The target is a DUF1330 domain-containing protein from Phycisphaerales, possibly a single domain of it: MTQSRFELLVGLHVTDQDVYATYRKMMMPILEKYKGSFTYDFAVDQNFTSGAEHPINRLFVITFPDEQGRSQFFNDPDYKQVREKWFNPAVAGATIISSWITT

The starting binder is a nanobody of 117 residues: QVQLAESGGGLVQPGGSLRLSCSASGGWNNLLDMGWYRQAPGKQRELVASIFVLDGGVTNYADSVKGRFTISRDNVEKRVYLEMNNLKPEDTAVYYCNADTILGDYWGQGTQVTVSS

The two are predicted to dock like this:
Amino acid sequence: MTQSRFELLVGLHVTDQDVYATYRKMMMPILEKYKGSFTYDFAVDQNFTSGAEHPINRLFVITFPDEQGRSQFFNDPDYKQVREKWFNPAVAGATIISSWITT
Amino acid sequence: QVQLAESGGGLVQPGGSLRLSCSASGGWNNLLDMGWYRQAPGKQRELVASIFVLDGGVTNYADSVKGRFTISRDNVEKRVYLEMNNLKPEDTAVYYCNADTILGDYWGQGTQVTVSS
């Protein structure tokens, strides 16, 4: 059986590390509801070359079973409340670098 | 912040066609989905069609418009289109462009579509 995953590579400019840490704590149960997870998650020290219009100091891959799961997660009302309260105050910029399906 | 500009609404007879356009500026690189919702008088706003704006281009349609409406995107011009064919009086509504981003949802001002003989 081939298990496909839908994946997004995201670069962030995190400006409040403590508030962002709370965001991750509060969003994880919701992400797990949709069988999502982080497959890579890095602090980024330096941007030598970047297409983003902001610094990237956090870089991660977030994965879902399929695109529908990705859509359902981002549209979940509980997630939207967590994003507004904890993500938006902590993050000054966000860029989706790429998306793909892993088979 | 994403800013949305809609165009293409109007009055048509049953069986006619319209094309809606929505351009997005200021936030394309964190944009996940674009699409249209509609709201008829006395009804709740409902999804009409949406498209994932990155690779794959996965689309979703309301059952009531499948086969008649087509959503498409132009990532170079940062636009999304809704081709509406075989329009029916029940398609009469205000159509709102929507952009769902990592940072939040954004909405256009709406454009009126009226299907009447």

Numbering is sequential along each chain and follows no antibody scheme. All structures and outcomes here are computed, not measured, and real binding may differ.

The site combines target strands, bearing F6, V10, A94 and I96, with helices bearing F74, F87 and the charged E67, R70, K80 and R83. At the start, binder L32 in CDR1 lies against target R70, F74 and I96, while binder F52 in CDR2 meets target F6, E67, R70 and S99. In CDR3, binder I102 and L103 both contact target F87 and A94. Binder D33 and D105 form salt bridges with target R70 and K80, respectively.

Step 1 changes N to S at position 29 in CDR1 and I to L at position 102 in CDR3. Predicted binding is stronger, and this variant becomes the running best. Binder S29 gives up packing against target T95 but keeps the backbone hydrogen bond with I96. Binder L102 retains target V10, A94 and I96 and exchanges F87 for F74. Leucine's shape may suit this hydrophobic pocket better, although either substitution could account for the gain.

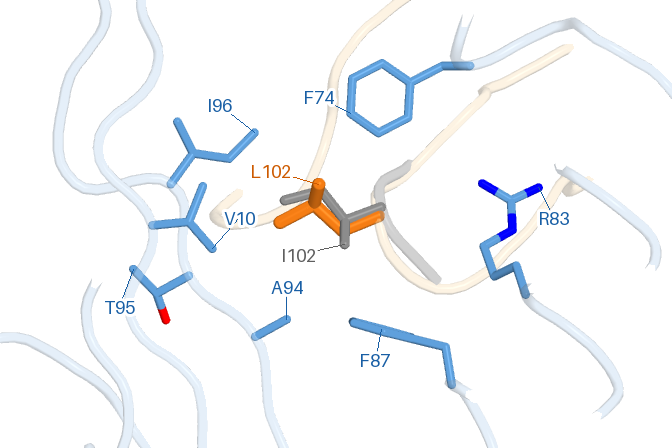
I to L at position 102, with the old side chain gray, the new one orange and target residues, including V10, F74, F87 and I96, blue. Only one of the repeated predictions is pictured each time, with dashes for its possible hydrogen bonds; a bond that most other predictions lack is treated as absent in the text.

Step 2 changes L to N at position 102, and predicted binding is much weaker. The variant cannot be placed reliably on the target. Asparagine is close to leucine in size, so the likely difficulty is burying a polar amide among target V10, F74, A94 and I96. The running best keeps L102.

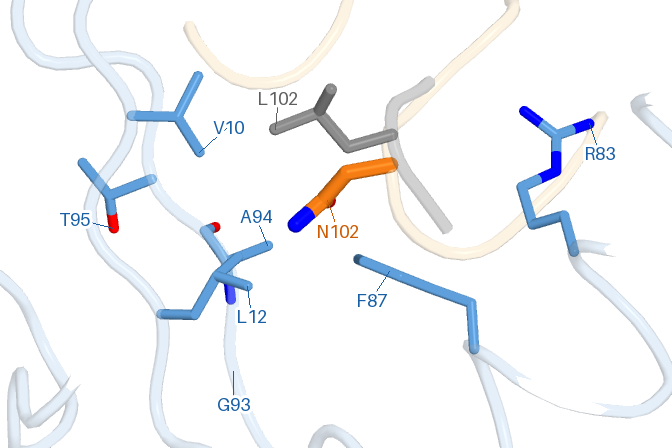
L to N at position 102, with the variant laid onto the earlier design's pose, near target V10, F87 and A94.

Step 3 combines F to D at position 52 with L to Y at position 102. Predicted binding weakens, and neither is kept. Binder D52 forms a salt bridge with target R70, but loses the contact with F6 and puts a negative charge beside E67. Binder Y102 keeps leucine's partners and adds target F60 and F87, while binder L54 gains target F6, L8 and R70. Charge repulsion or crowding of the pocket may outweigh these additions.

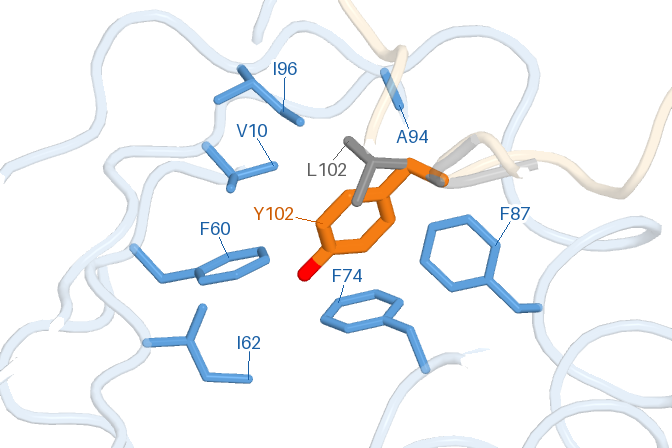
L to Y at position 102 among target V10, F60, F74, F87 and I96.

Step 4 changes D to Y at position 100 and G to L at position 104, both in CDR3. Predicted binding is far weaker, leaving the running best unchanged. In that design, binder D100 pairs with target R83, which binder G104 only grazes. The variant has no dependable pose, so the missing charge, the added bulk and the loss of glycine's flexibility all remain possible causes.

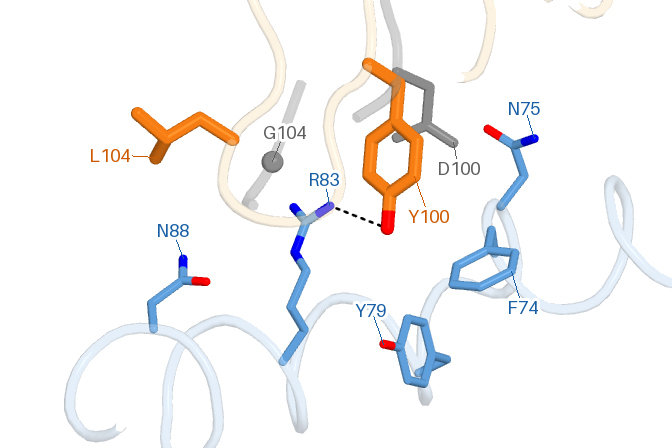
D to Y at position 100 and G to L at position 104, with target F74, N75, R83 and N88.

Step 5 introduces D to S at position 33 in CDR1 and V to N at position 58 in CDR2. The pair gives weaker predicted binding and is dropped. Serine cannot replace the salt bridge to target R70, and asparagine only brushes target E67, against which valine rests. Further away, binder D100, L102 and L103 lose target R83, V10 and A94, respectively, suggesting a shift that spreads across the interface.

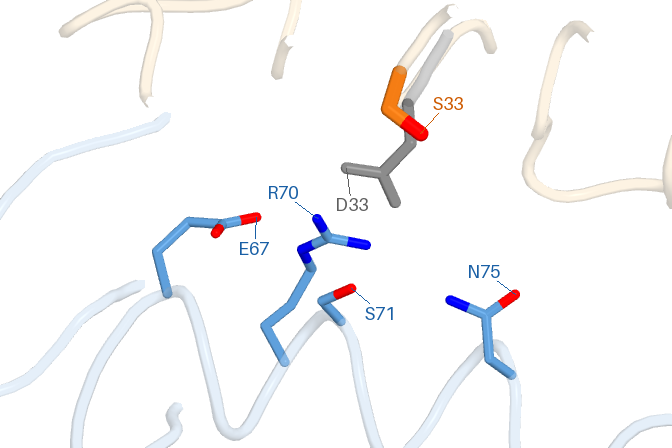
D to S at position 33 beside target E67, R70 and S71.

Step 6 changes F to R at position 52. Predicted binding is weaker, so F52 stays. Arginine forms a salt bridge with target E67 and touches Q68, but lacks the ring's packing against target F6 and R70. Binder N30 and V58 also lose packing, while L32 and L54 gain some. The new charge pair apparently does not repay the loss of the aromatic ring.

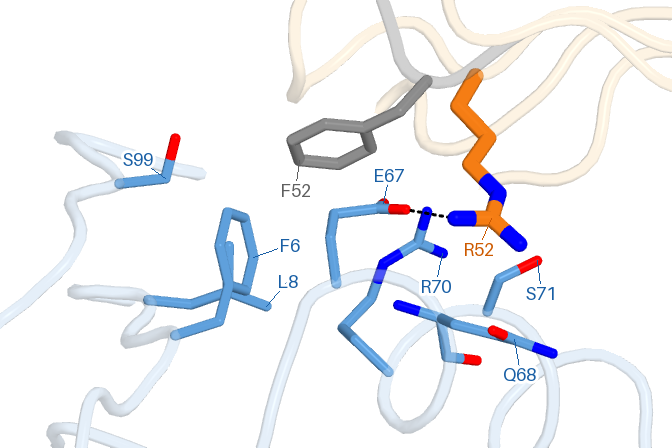
F to R at position 52, with target F6, E67, Q68 and R70.

Step 7, V to L at position 58, leaves predicted binding about the same. Either side chain rests against target E67, and the extra carbon finds no new partner. The running best retains valine.

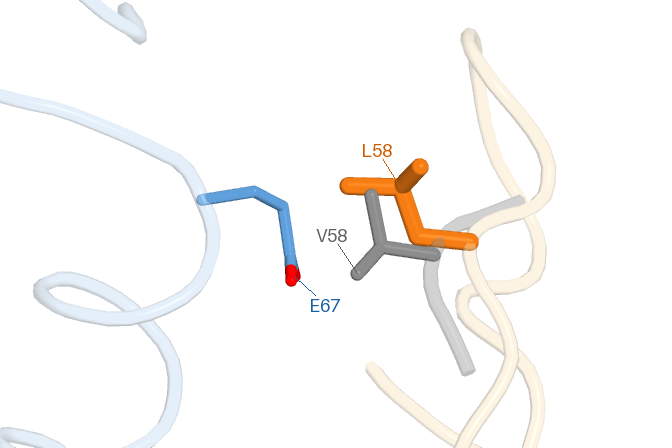
V to L at position 58 next to target E67.

Step 8 changes L to R at position 102 and D to F at position 105. Binding is predicted to be much weaker, and both are discarded. No trustworthy pose emerges, but the earlier contacts suggest why: a charged side chain replaces the leucine in the hydrophobic pocket, and phenylalanine cannot form the salt bridge with target K80.

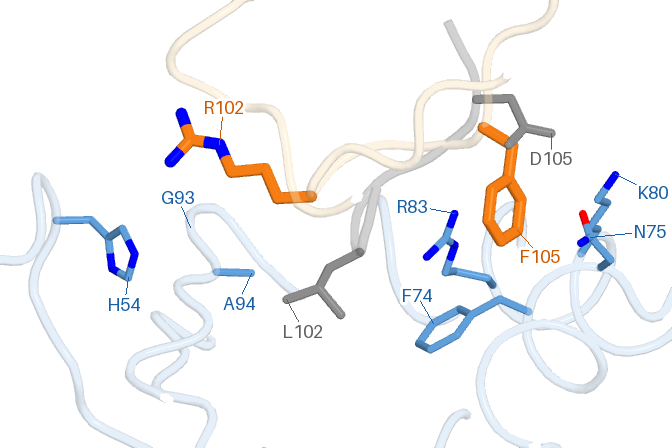
L to R at position 102 and D to F at position 105, with target F74, K80, R83 and A94.

Step 9 pairs L to V at position 32 with L to Y at position 103. Predicted binding is weaker, and the running best stands. Binder V32 keeps target F74 and I96 and adds R70. Binder Y103 keeps leucine's contacts, packs more widely and hydrogen bonds to the target backbone at V91, G93 and A94. However, binder N30 loses its hydrogen bond to target A94, and binder L102 loses target V10. The new contacts may come at the cost of more useful ones.

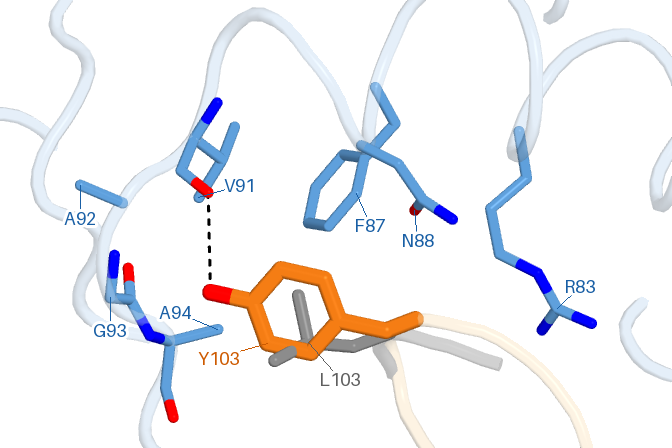
L to Y at position 103 alongside target F87, N88, V91, G93 and A94.

Step 10 changes L to A at position 102, which makes predicted binding far weaker. Where leucine sits against target V10, F74, A94 and I96, alanine makes only glancing contacts, and the hydrogen bond from binder N30 to target A94 disappears. A nonpolar side chain seems insufficient here unless it is large enough to fill the pocket. Leucine is retained.

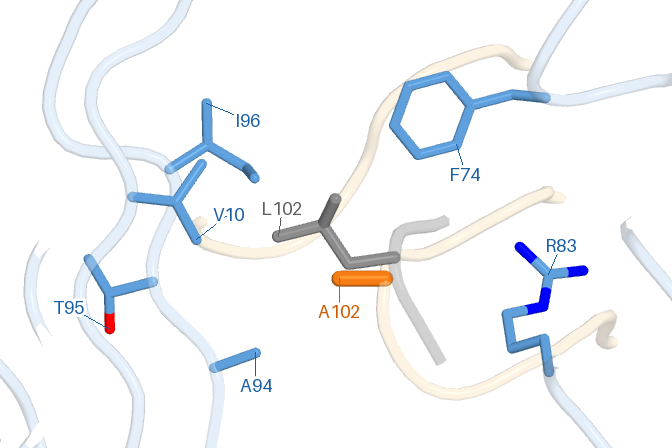
L to A at position 102, with target V10, F74, A94 and I96.

Step 11 changes L to T at position 32 and L to Y at position 102. Predicted binding weakens greatly, and neither is carried forward. The variant has no reliable placement. Both leucines contact target F74 and I96 in the running best, so a small polar residue and a bulky ring may together disrupt a shared hydrophobic patch.

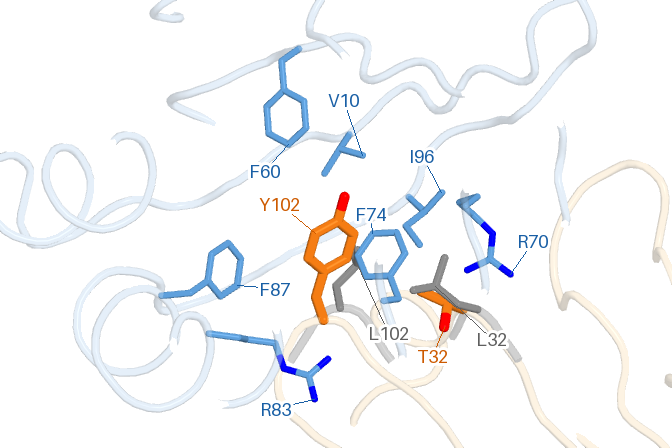
L to Y at position 102 and L to T at position 32, with target V10, R70, F74 and I96.

Step 12 changes D to G at position 55 in CDR2. Predicted binding is stronger, giving a new running best. Aspartate only skims target S99, and glycine only skims E67 and S99, so the notable differences lie elsewhere. Binder L32 gains target R70, and binder D33 gains a hydrogen bond to target S71 and is no longer close to E67. Binder F52 leaves target F6 and R70 for Q68. Glycine may let the loop settle differently, and removing an acid near target E67 may also help.

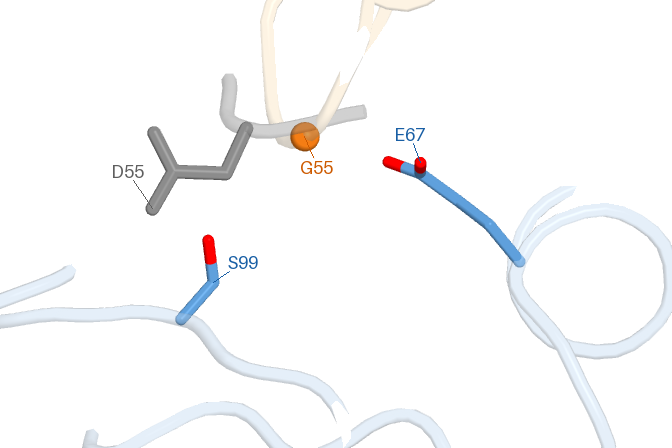
D to G at position 55 near target E67 and S99.

Step 13 combines F to H at position 52 with D to W at position 100. The result is weaker predicted binding, and the pair is set aside. Binder H52 hydrogen bonds to target E67 and R70 but no longer packs against Q68 and S71. Binder D100 hydrogen bonds to target N75 in the current running best, whereas tryptophan scarcely reaches it. Binder T101 also loses its backbone hydrogen bond to target R83. The large ring may add bulk without useful packing.

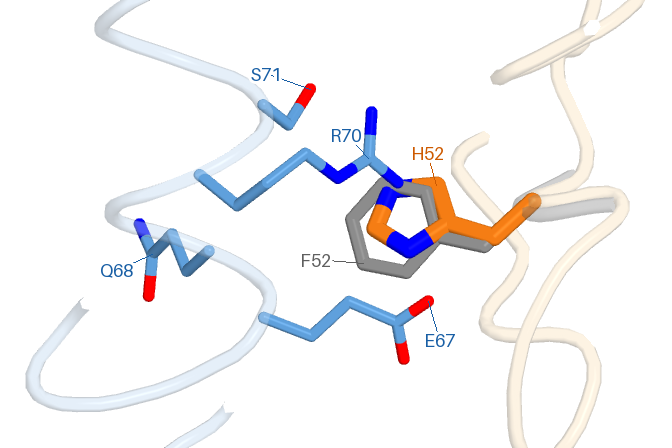
F to H at position 52, with target E67, Q68, R70 and S71.

Step 14 changes F to Y at position 52, and predicted binding is essentially unchanged. Tyrosine still lies against target E67 and S71, though not Q68. The shared ring seems to matter more than the added hydroxyl, and the running best keeps F52.

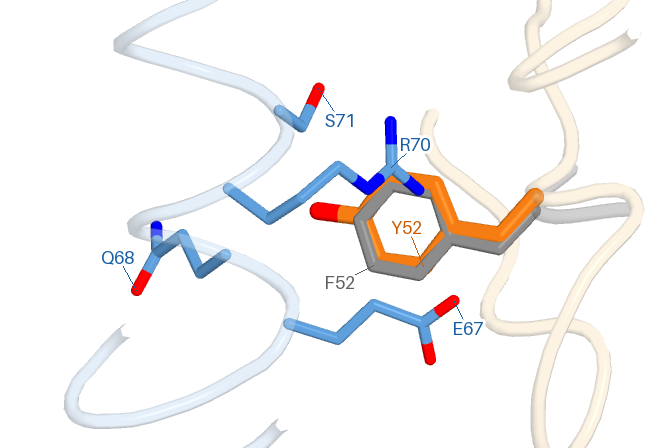
F to Y at position 52 beside target E67, Q68, R70 and S71.

Step 15 changes D to K at position 33 and D to T at position 105. Predicted binding is much weaker, so both aspartates stay. The variant, whose pose is uncertain, lacks the acids that pair with target R70 and K80. Lysine would probably also be repelled by target R70, although the effects of the two substitutions cannot be separated.

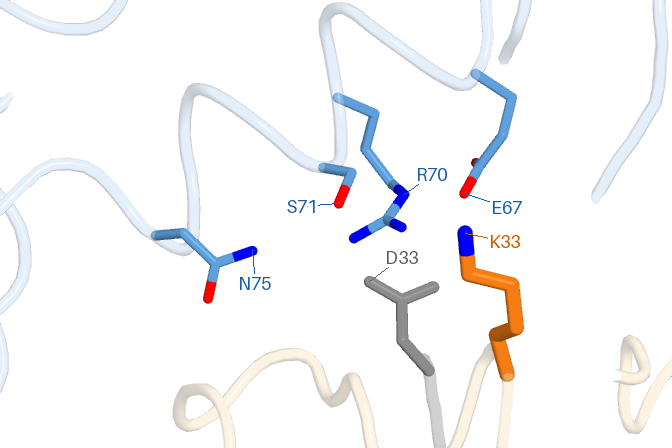
D to K at position 33, with target E67, R70, S71 and N75.

Step 16, L to I at position 32, weakens predicted binding sharply and is not kept. Isoleucine holds target R70 and F74 but loses I96. Binder N30 and D33 lose their hydrogen bonds to target A94 and S71, and binder D33 again approaches target E67. Binder F52 moves from target E67 to F6 and L8. Because the two side chains are isomers, the cause is probably shape, with branching next to the backbone changing how CDR1 sits.

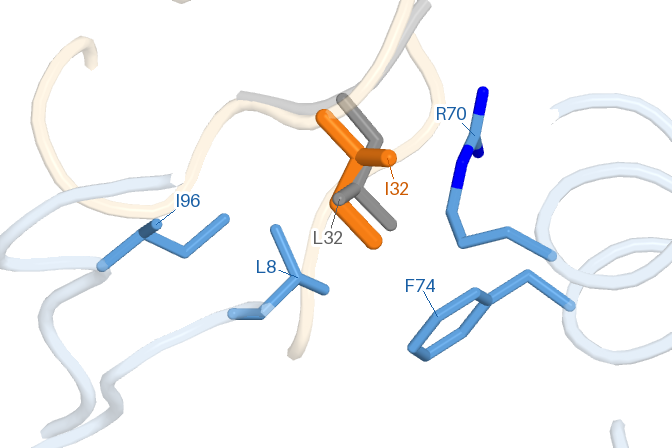
L to I at position 32 among target L8, R70, F74 and I96.

Step 17 changes S to Y at position 29 and L to N at position 54. Predicted binding is weaker, and the running best is unchanged. Binder Y29 keeps the backbone hydrogen bond with target I96, while binder N54 in CDR2 retains target I96 but loses F6. The hydrogen bonds from binder N30 and D33 to target A94 and S71 are again lost. A polar amide may be a poor partner for these nonpolar strand residues.

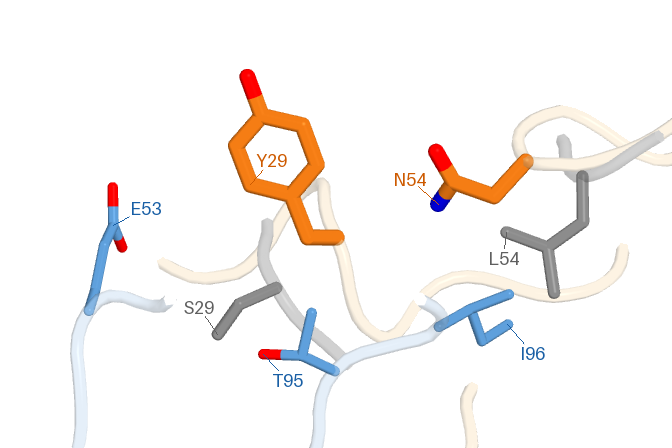
L to N at position 54 and S to Y at position 29, with the old binder laid onto the new pose, near target E53, T95 and I96.

Step 18 changes W to T at position 28 in CDR1 and D to L at position 100. Predicted binding strengthens, and both enter the running best. Neither residue at position 28 contacts the target consistently. At position 100, a hydrogen bond to target N75 gives way to packing against F74. The backbone hydrogen bond to target R83 passes from binder T101 to L103, which loses target A94. Greater coverage of target F74 is a plausible explanation, but position 28 may contribute indirectly.

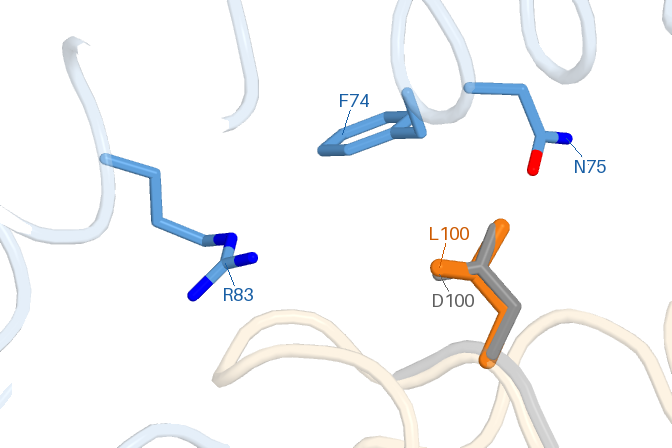
D to L at position 100, with target F74, N75 and R83.

Step 19 pairs L to I at position 54 with L to Q at position 102. Predicted binding is far weaker, and both are rejected. Binder I54 keeps target F6 but trades I96 and S99 for L8 and R70. Binder Q102 retains target A94 and I96 and loses V10 and F74. New contacts from binder S29 and G56 to target T95 and E67 do not appear to compensate. As in step 2, an amide in the hydrophobic pocket is a likely liability.

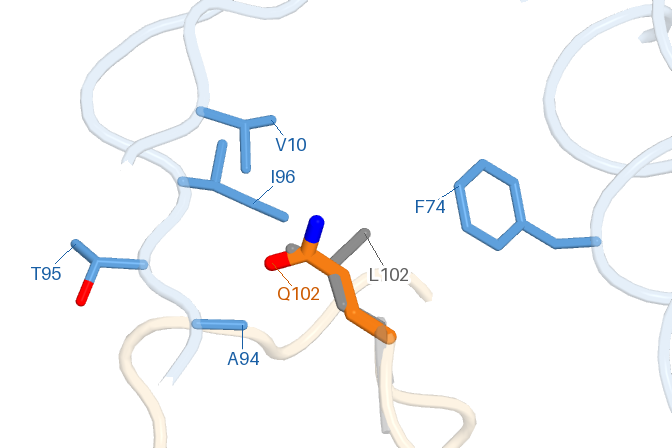
L to Q at position 102, with target V10, F74, A94 and I96.

The best design overall comes from step 18 and has much stronger predicted binding than the start. It carries the new residues T28, S29, G55, L100 and L102: QVQLAESGGGLVQPGGSLRLSCSASGGTSNLLDMGWYRQAPGKQRELVASIFVLGGGVTNYADSVKGRFTISRDNVEKRVYLEMNNLKPEDTAVYYCNALTLLGDYWGQGTQVTVSS

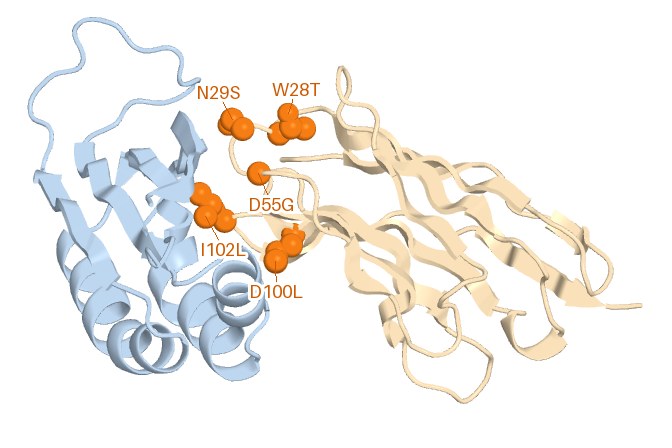
The final complex, with the target pale blue, the binder pale orange and the side chains that differ from the start as orange spheres.

The predictions favor a binder that covers target V10, F74, A94 and I96 with aliphatic side chains of a particular shape. The clearest evidence is for leucine at binder positions 102 and 32, since asparagine or alanine at the former, or even isoleucine at the latter, is enough to weaken predicted binding greatly. Binder L54, L100 and L103 extend this hydrophobic surface over target F6, F74 and F87, respectively, although none is tested alone. Position 52 favors phenylalanine or tyrosine against the target helix carrying E67 and S71. Position 55 favors glycine over aspartate, and position 58 accepts valine or leucine.

Around this core, the favored design keeps binder D33 and D105 opposite target R70 and K80, with support from paired substitutions only. Hydrogen bonds link binder S29 and N30 to the target backbone at I96 and A94, and the backbone of binder L103 to target R83 and N88. The predictions argue against small or polar residues at position 102, and less directly against charged or aromatic ones there, large rings at position 100 and removal of the salt-bridging acids. Extra salt bridges or hydrogen bonds do not ensure stronger predicted binding when existing packing is lost along the way.